Student: The target is a cytochrome c biogenesis protein from Betaproteobacteria: MNKLLMVMTTFPDAAKAQVAAEGIVAQRLGACVKQLAPCTSIYRWESNVESTQEVPLLIATSAACYAALEQYILTQHPYQVPEIVAWPLERALPAYADWVIQEAGGVSNV

The starting binder is a nanobody, numbered sequentially along its chain rather than by an antibody scheme: AVQLQASGGGFVQPGGSLRLSCAASGFSISTYAMGWFRQAPGKEREFVSAISFNGGRTYYADSVKGRFTISRDNSKNTVYLQMNSLRAEDTATYYCAASRGRRFDVEDDYEYWGQGTQVTVSS

The predicted pose of the binder on its target:
Amino acid sequence: MNKLLMVMTTFPDAAKAQVAAEGIVAQRLGACVKQLAPCTSIYRWESNVESTQEVPLLIATSAACYAALEQYILTQHPYQVPEIVAWPLERALPAYADWVIQEAGGVSNV
Amino acid sequence: AVQLQASGGGFVQPGGSLRLSCAASGFSISTYAMGWFRQAPGKEREFVSAISFNGGRTYYADSVKGRFTISRDNSKNTVYLQMNSLRAEDTATYYCAASRGRRFDVEDDYEYWGQGTQVTVSS
């Protein structure tokens, strides 16, 4: 059974986030990408606590597509260590789940 | 003293190849991301490519993807840029730089800079 995943990544600005979101859908690596409002990220990097604005993407996709999706995001992402995380969707409307698999259920033999 | 010495530039015909080297002295590159930037006459310096401290990630400007390959050899304290399928618009001074910053393509994150090497692509 092909599982549904929600994938999150964050970009440094809306323009880069939008380019990535459009590419993800165009290449059928995700069925839907939500480009969220900017958030403030607070984190430690090289012994300094930093506060920056970032733009999150939420991507509905399938487990079959995840590896290809991750690689695509890496080609678009300007961070040394980008945030790319996924969680399974425990429940989904059956018609929605079918649609996600249809649009991003890719078949990979590599 | 900290120094980044870029070399390997030269004259080349369109479609040709060059390999740039950037040797570091005065510090170890093993904890730094390494990047290449370029500047053509009358233009702003632009990002070309970067590689993470351990070589696990590489990142390229769209204009050079598929043609340029960045690599590093921490044992020789050196980073390389293999440039294939060169075009006239690749003509520029190429600078290597070192960063402990989070962002590959932001000049302000780079704390050490080389003096550059000239690449000229012309028939």
């Amino acid at each position: 059974m092909n599982k549904l995943l929600m994938v999150m990544t964050t970009f440094p600005d809306a323009a880069k986030a939008q380019v990535a979101a459009e590419g993800i859908v165009a290449q059928r690596l995700g069925a839907c990408v939500k480009q969220l409002a900017p958030c403030t990220s607070i984190y430690r990097w090289e012994s300094n606590v930093e506060s920056t604005q970032e733009v999150p993407l939420l991507i509905a996709t399938s487990a079959a597509c995840y590896a290809a999706l991750e690689q695509y995001i890496l080609t678009q992402h300007p961070y040394q260590v980008p945030e790319i995380v996924a969680w399974p969707l425990e429940r989904a409307l059956p018609a929605y789940a079918d649609w996600v698999i249809q649009e991003a259920g890719g078949v990979s033999n590599v | 003293a900290v120094q980044l010495q870029a070399s390997g530039g030269g004259f080349v015909q369109p479609g040709g190849s060059l390999r740039l080297s950037c040797a570091a002295s005065g510090f170890s590159i093993s904890t730094y991301a390494m990047g290449w930037f370029r500047q053509a006459p009358g233009k702003e310096r632009e990002f070309v490519s970067a590689i993470s401290f351990n070589g696990g990630r590489t990142y390229y400007a769209d204009s050079v993807k598929g043609r340029f390959t960045i690599s590093r050899d921490n044992s020789k304290n050196t980073v390389y840029l293999q440039m294939n399928s060169l075009r006239a618009e690749d003509t520029a001074t190429y600078y290597c730089a070192a960063s402990r910053g989070r962002r590959f393509d932001v000049e302000d994150d780079y704390e050490y800079w080389g003096q550059g090497t000239q690449v000229t692509v012309s028939s």

Where do they meet?

Tutor: Every structure and outcome here is a computational prediction, and none comes from an assay. The site centres on a target loop running through His77, Pro78, Tyr79 and Gln80, just after a helix bearing Leu74. Nearby lie the target's aromatic Tyr43 and Trp45, acidic Glu46 and Glu54, and basic Lys16. The nanobody reaches this surface mainly with two loops, CDR2 and CDR3.

Student: What happens with R100H and D105I together in CDR3?

Tutor: Predicted binding is much weaker. In the starting binder, Arg100 forms a salt bridge with target Glu46 and a backbone hydrogen bond to Trp45, while Asp105 pairs with target Lys16. The variant has no reliable pose. Losing the charges may be why, but this pair alone cannot show which change matters.

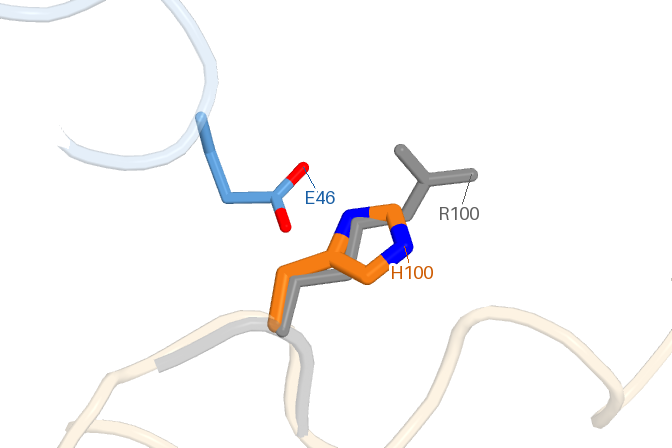
R100H is shown near target Glu46, with the old side chain gray, the new one orange and target residues blue. Each close-up shows one of several predicted models, with close polar atoms joined by dashes; only those that persist from model to model count as bonds in the text.

Student: And D105I by itself?

Tutor: That also makes predicted binding much weaker, and the binder again cannot be placed with confidence. Isoleucine has no charge to offer target Lys16. This change is enough for a large loss, so the effect of R100H remains unknown. The starting design is still the current lead.

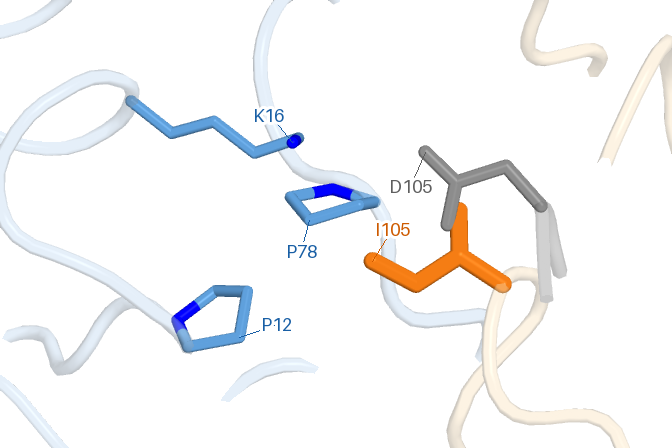
D105I is shown with target Pro12, Lys16 and Pro78.

Student: What about R103L, in the same loop?

Tutor: Predicted binding is essentially unchanged, so the change is not kept. Binder Arg103 rests against target Tyr79, and leucine touches that ring plus Pro12 and Pro78. Wider nonpolar contact brings no evident benefit here.

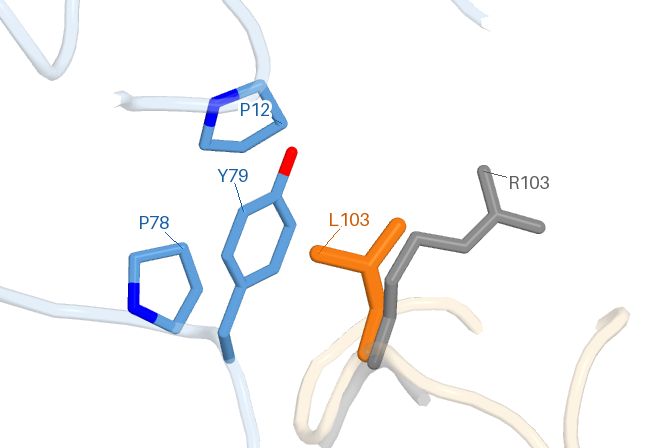
R103L appears beside target Pro12, Pro78 and Tyr79.

Student: How does F104L fare next door?

Tutor: Predicted binding is stronger, and this variant becomes the current lead. Both residues lie against target Pro78, Tyr79 and Gln80 and share a backbone-to-backbone hydrogen bond with Pro78. The differences appear elsewhere: binder Tyr59 gains a hydrogen bond to target Lys16, and binder Arg103 meets target Pro12 and pairs with Asp13. The smaller leucine may let its neighbours settle closer.

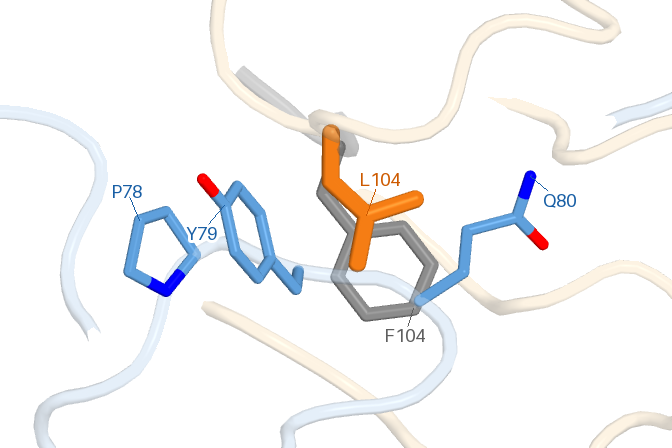
F104L is drawn with target Pro78, Tyr79 and Gln80.

Student: With Leu104 in place, what do F53K and R57K do in CDR2?

Tutor: Together they strengthen predicted binding, and both carry forward. Binder Lys53 keeps the backbone hydrogen bond to target Gln80 and adds a salt bridge with Glu46, which phenylalanine cannot make. Binder Lys57, like arginine, lies along target Leu74 and Pro82 and bonds to the backbone of His77 and Tyr79, though here not that of Leu74. The binder also loses hydrogen bonds from Tyr59 to target Lys16 and from Lys65 to target Thr75, and Arg103 leaves target Pro12. The new charge pair plausibly outweighs these losses, but neither change is tested alone.

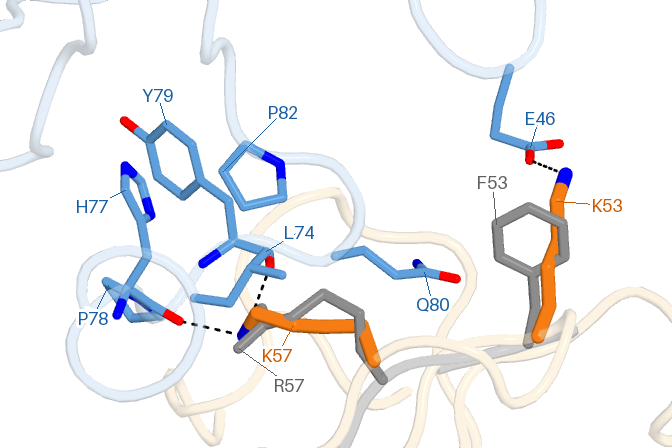
F53K and R57K are shown with target Glu46, Leu74, His77, Tyr79, Gln80 and Pro82.

Student: What does K57W do to that lead?

Tutor: It leaves predicted binding far weaker. Tryptophan still touches target Leu74 but gives up Pro82 and the bonds to the His77 and Tyr79 backbone. Framework Lys65 regains its bond to target Thr75 without making up the difference. A rigid ring probably cannot reach the backbone oxygens that lysine's flexible, charged tip does.

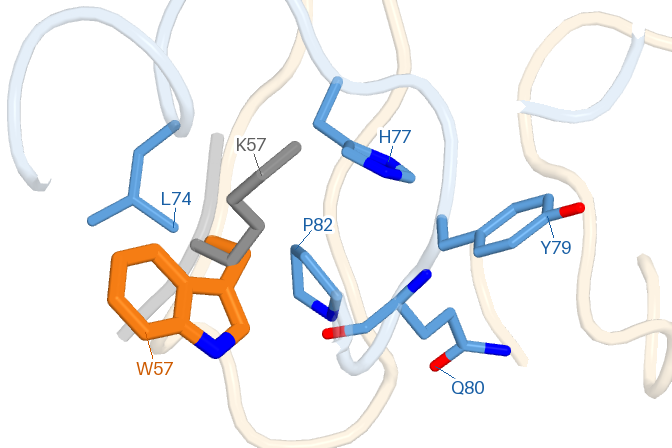
K57W appears with target Leu74, His77, Tyr79 and Pro82.

Student: How does D105I behave on the current lead?

Tutor: Once more, predicted binding is much weaker. This time there is a pose to read: isoleucine sits against target Lys16 and Pro78, but the salt bridge is gone. Binder Lys57 also loses its contacts with target Leu74, Tyr79 and Pro82. Merely touching Lys16 seems a poor substitute for matching its charge.

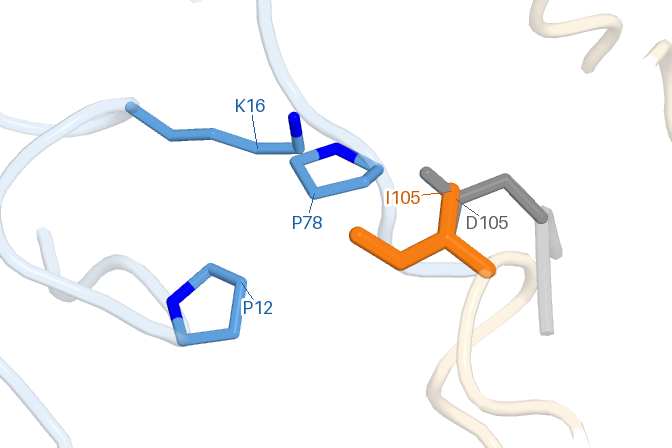
D105I is drawn beside target Pro12, Lys16 and Pro78.

Student: What about R102T in CDR3?

Tutor: Predicted binding weakens sharply. Binder Arg102 lies against target Tyr43, Trp45 and Tyr79, hydrogen-bonds to Tyr43, forms a salt bridge with Glu54 and pairs its backbone with that of Gln80. Arginine's flat, positive end suits aromatic rings beside an acid. Threonine is presumably too short to do this work, and it has no charge, though the variant gives no dependable pose to confirm that.

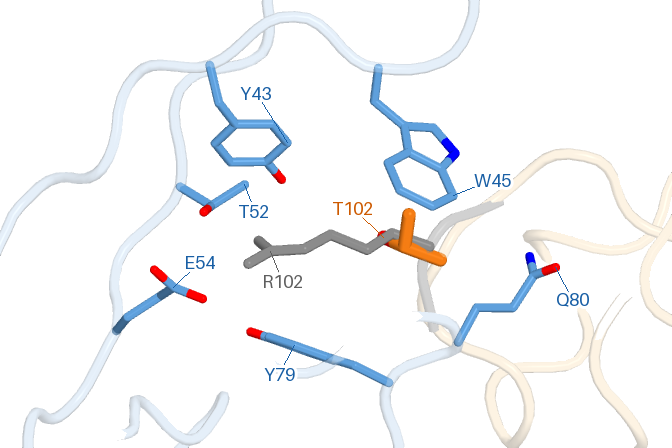
R102T is laid onto the earlier design's pose, with target Tyr43, Trp45, Glu54 and Tyr79.

Student: And T58V with Y59R, in CDR2?

Tutor: The pair gives much weaker predicted binding. Binder Thr58 only grazes target Leu74, and valine makes no lasting contact. Binder Tyr59 rests on target Gln76, His77 and Pro78, whereas arginine just skims that stretch. Binder Leu104 also stops packing against Pro78. Losing the tyrosine ring is the likelier cause, but valine could contribute.

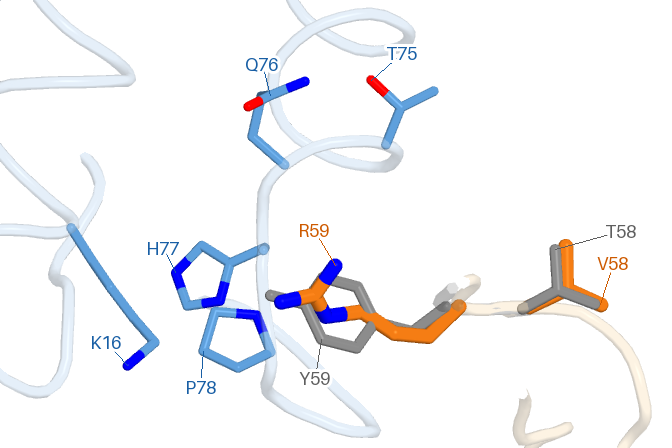
T58V and Y59R are shown with target Thr75, Gln76, His77 and Pro78.

Student: What if A33Q, in CDR1, comes with Y59Q?

Tutor: Predicted binding is far weaker, and the binder's placement becomes uncertain. In the current lead, Ala33 sits against target Gln80, where a longer side chain might crowd the interface. Glutamine at binder position 59 also lacks the ring that covers target His77 and Pro78. Either change could be responsible.

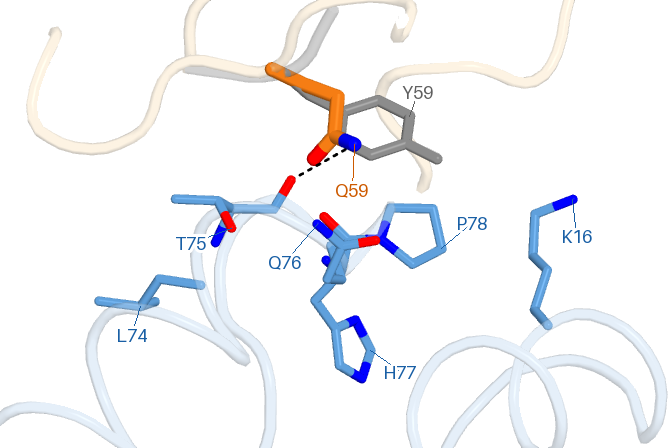
Y59Q appears near target Gln76, His77 and Pro78.

Student: How about K57S with G101Y?

Tutor: Much weaker predicted binding follows. Binder Ser57 bonds to the backbone of target Gln80 but loses lysine's contacts with Leu74, His77, Tyr79 and Pro82. In CDR3, Tyr101 keeps glycine's backbone bond to target Gln80, and Arg102 gains a hydrogen bond to target Tyr79. Serine's short reach may explain the loss, although replacing glycine could also strain the loop.

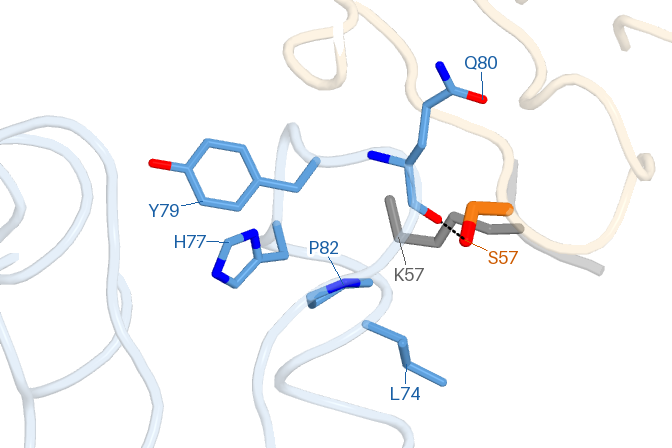
K57S is drawn with target Leu74, His77, Tyr79, Gln80 and Pro82.

Student: What comes of R102K with D105G?

Tutor: Predicted binding is again much weaker, with no trustworthy pose. Lysine keeps the charge that faces target Glu54 but lacks arginine's flat group for the aromatic rings, while glycine removes the partner of target Lys16. With both changed, we cannot tell whether lysine alone would serve.

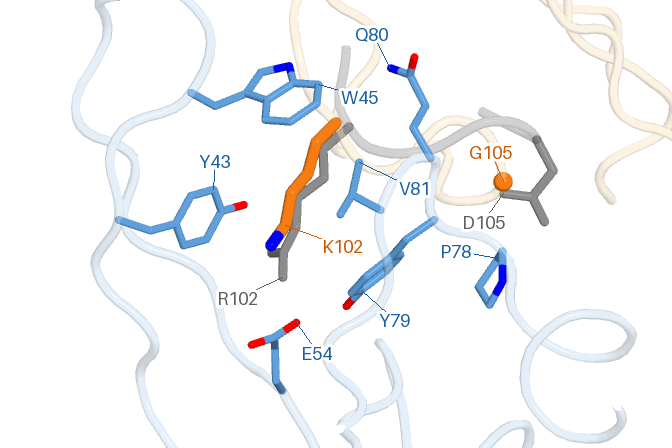
R102K and D105G are shown with target Tyr43, Trp45, Glu54, Pro78 and Tyr79.

Student: And K53N with R102M?

Tutor: They greatly weaken predicted binding. Binder Met102 preserves the aromatic contacts and the backbone pairing with target Gln80, but loses the Tyr43 hydrogen bond and the Glu54 salt bridge. Binder Asn53 keeps its backbone bond to Gln80 but drops the Glu46 salt bridge. Binder Ala33 and Lys57 also part from target Gln80 and Pro82, respectively. This suggests that packing cannot replace the charge pairs, though their separate shares are unknown.

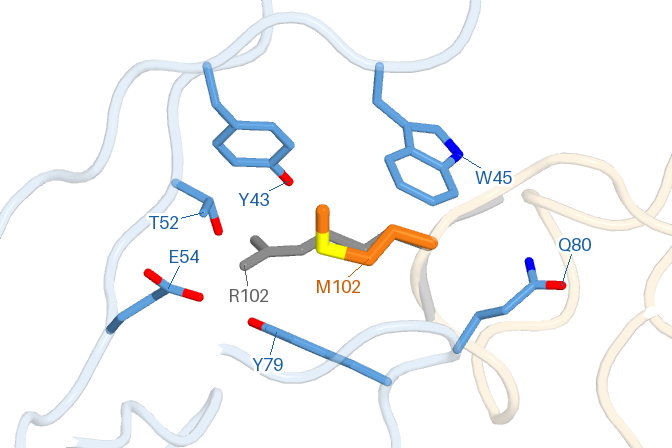
R102M appears among target Tyr43, Trp45, Glu54 and Tyr79.

Student: What about K53H with K57R?

Tutor: Predicted binding comes out far weaker. Binder His53 loses the salt bridge to target Glu46 and only brushes Gln80, which also loses contact with binder Ala33 and Ser52. Binder Arg57 bonds to the backbone of target Leu74, His77 and Tyr79 and touches Pro82. Since arginine does much of what lysine does, position 53 is the more probable cause.

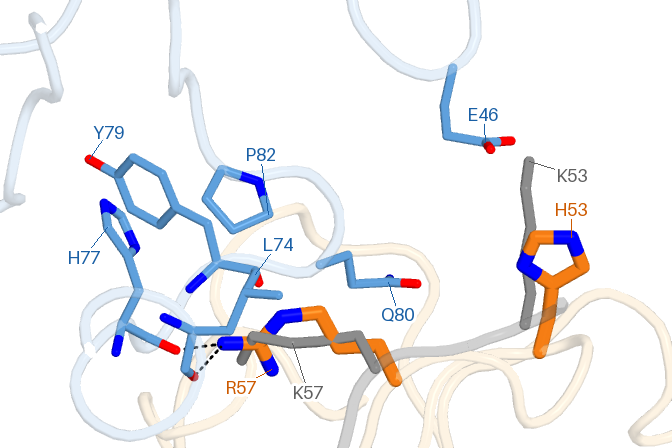
K53H and K57R are drawn with target Glu46, Leu74, His77, Tyr79 and Gln80.

Student: What does R103S do in CDR3?

Tutor: Predicted binding is stronger, making this variant the current lead. Serine sits against target Tyr79 just as arginine does, so the contacts do not explain the gain.

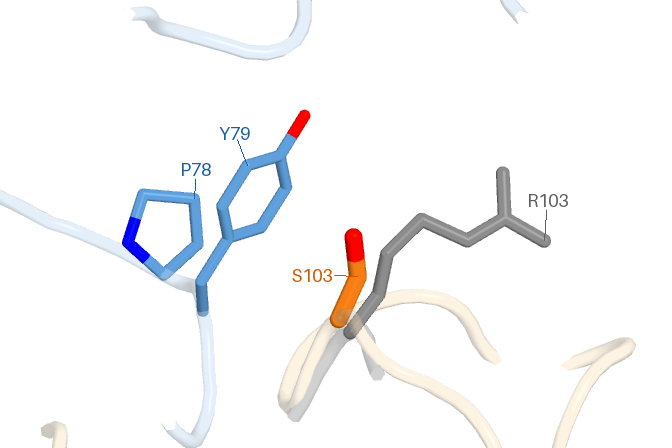
R103S is shown beside target Pro78 and Tyr79.

Student: With Ser103 kept, how do K57N and Y59V fare?

Tutor: Predicted binding is weaker, so neither stays. In this lead, Lys57 bonds to the backbone of target Leu74, His77 and Tyr79 and lies against Leu74, Gln80 and Pro82. Asparagine retains only the His77 and Tyr79 bonds. Binder Val59 keeps tyrosine's contact with target Pro78 but not His77, and binder Ser103 loses Tyr79. The shorter side chains apparently cover too little of the site.

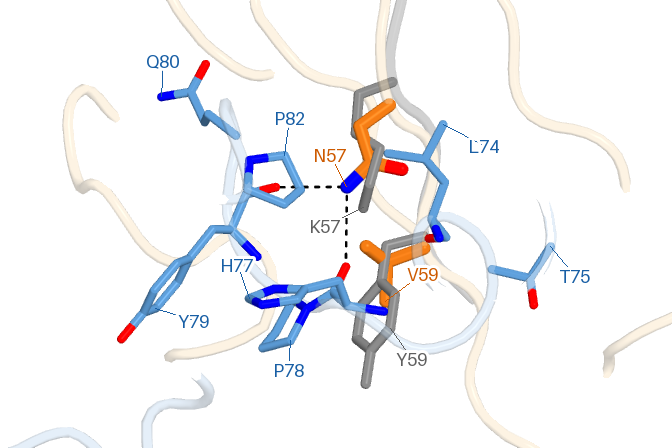
K57N and Y59V appear with target Leu74, His77, Pro78, Tyr79 and Pro82.

Student: Which design is best overall?

Tutor: The one carrying F53K, R57K, R103S and F104L. Its predicted binding is much stronger than the start's, and its interface is modelled with confidence.

Its sequence is: AVQLQASGGGFVQPGGSLRLSCAASGFSISTYAMGWFRQAPGKEREFVSAISKNGGKTYYADSVKGRFTISRDNSKNTVYLQMNSLRAEDTATYYCAASRGRSLDVEDDYEYWGQGTQVTVSS

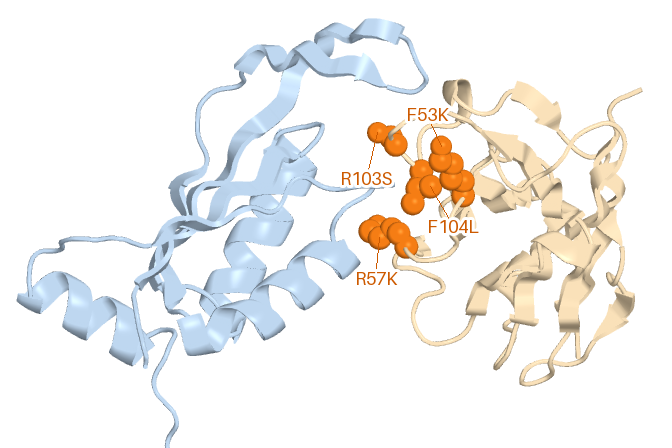
The whole final complex shows the target in pale blue and the binder in pale orange, with side chains that differ from the start as orange spheres.

Student: So what does this target want from a binder?

Tutor: The predictions favor a binder that grips the target loop from His77 to Gln80 and matches the charges around it. In CDR3, that means Arg102 among the target's aromatic rings and paired with Glu54, and Asp105 opposite target Lys16. These have the clearest support, since a single change at either sharply weakens predicted binding. Leucine is favored over phenylalanine at binder position 104, and serine over arginine at 103.

In CDR2, they favor Lys53 facing target Glu46, a long, positive hydrogen-bond donor at 57 to reach the target's backbone, and Tyr59 against target His77 and Pro78. The evidence for 53 and 59 comes only from paired changes, so it is less certain.

They argue against removing those charge pairs, placing a bulky ring or a short side chain at binder position 57, and giving up the ring at 59. Where the target offers a charged partner, nonpolar contact alone is not predicted to be enough.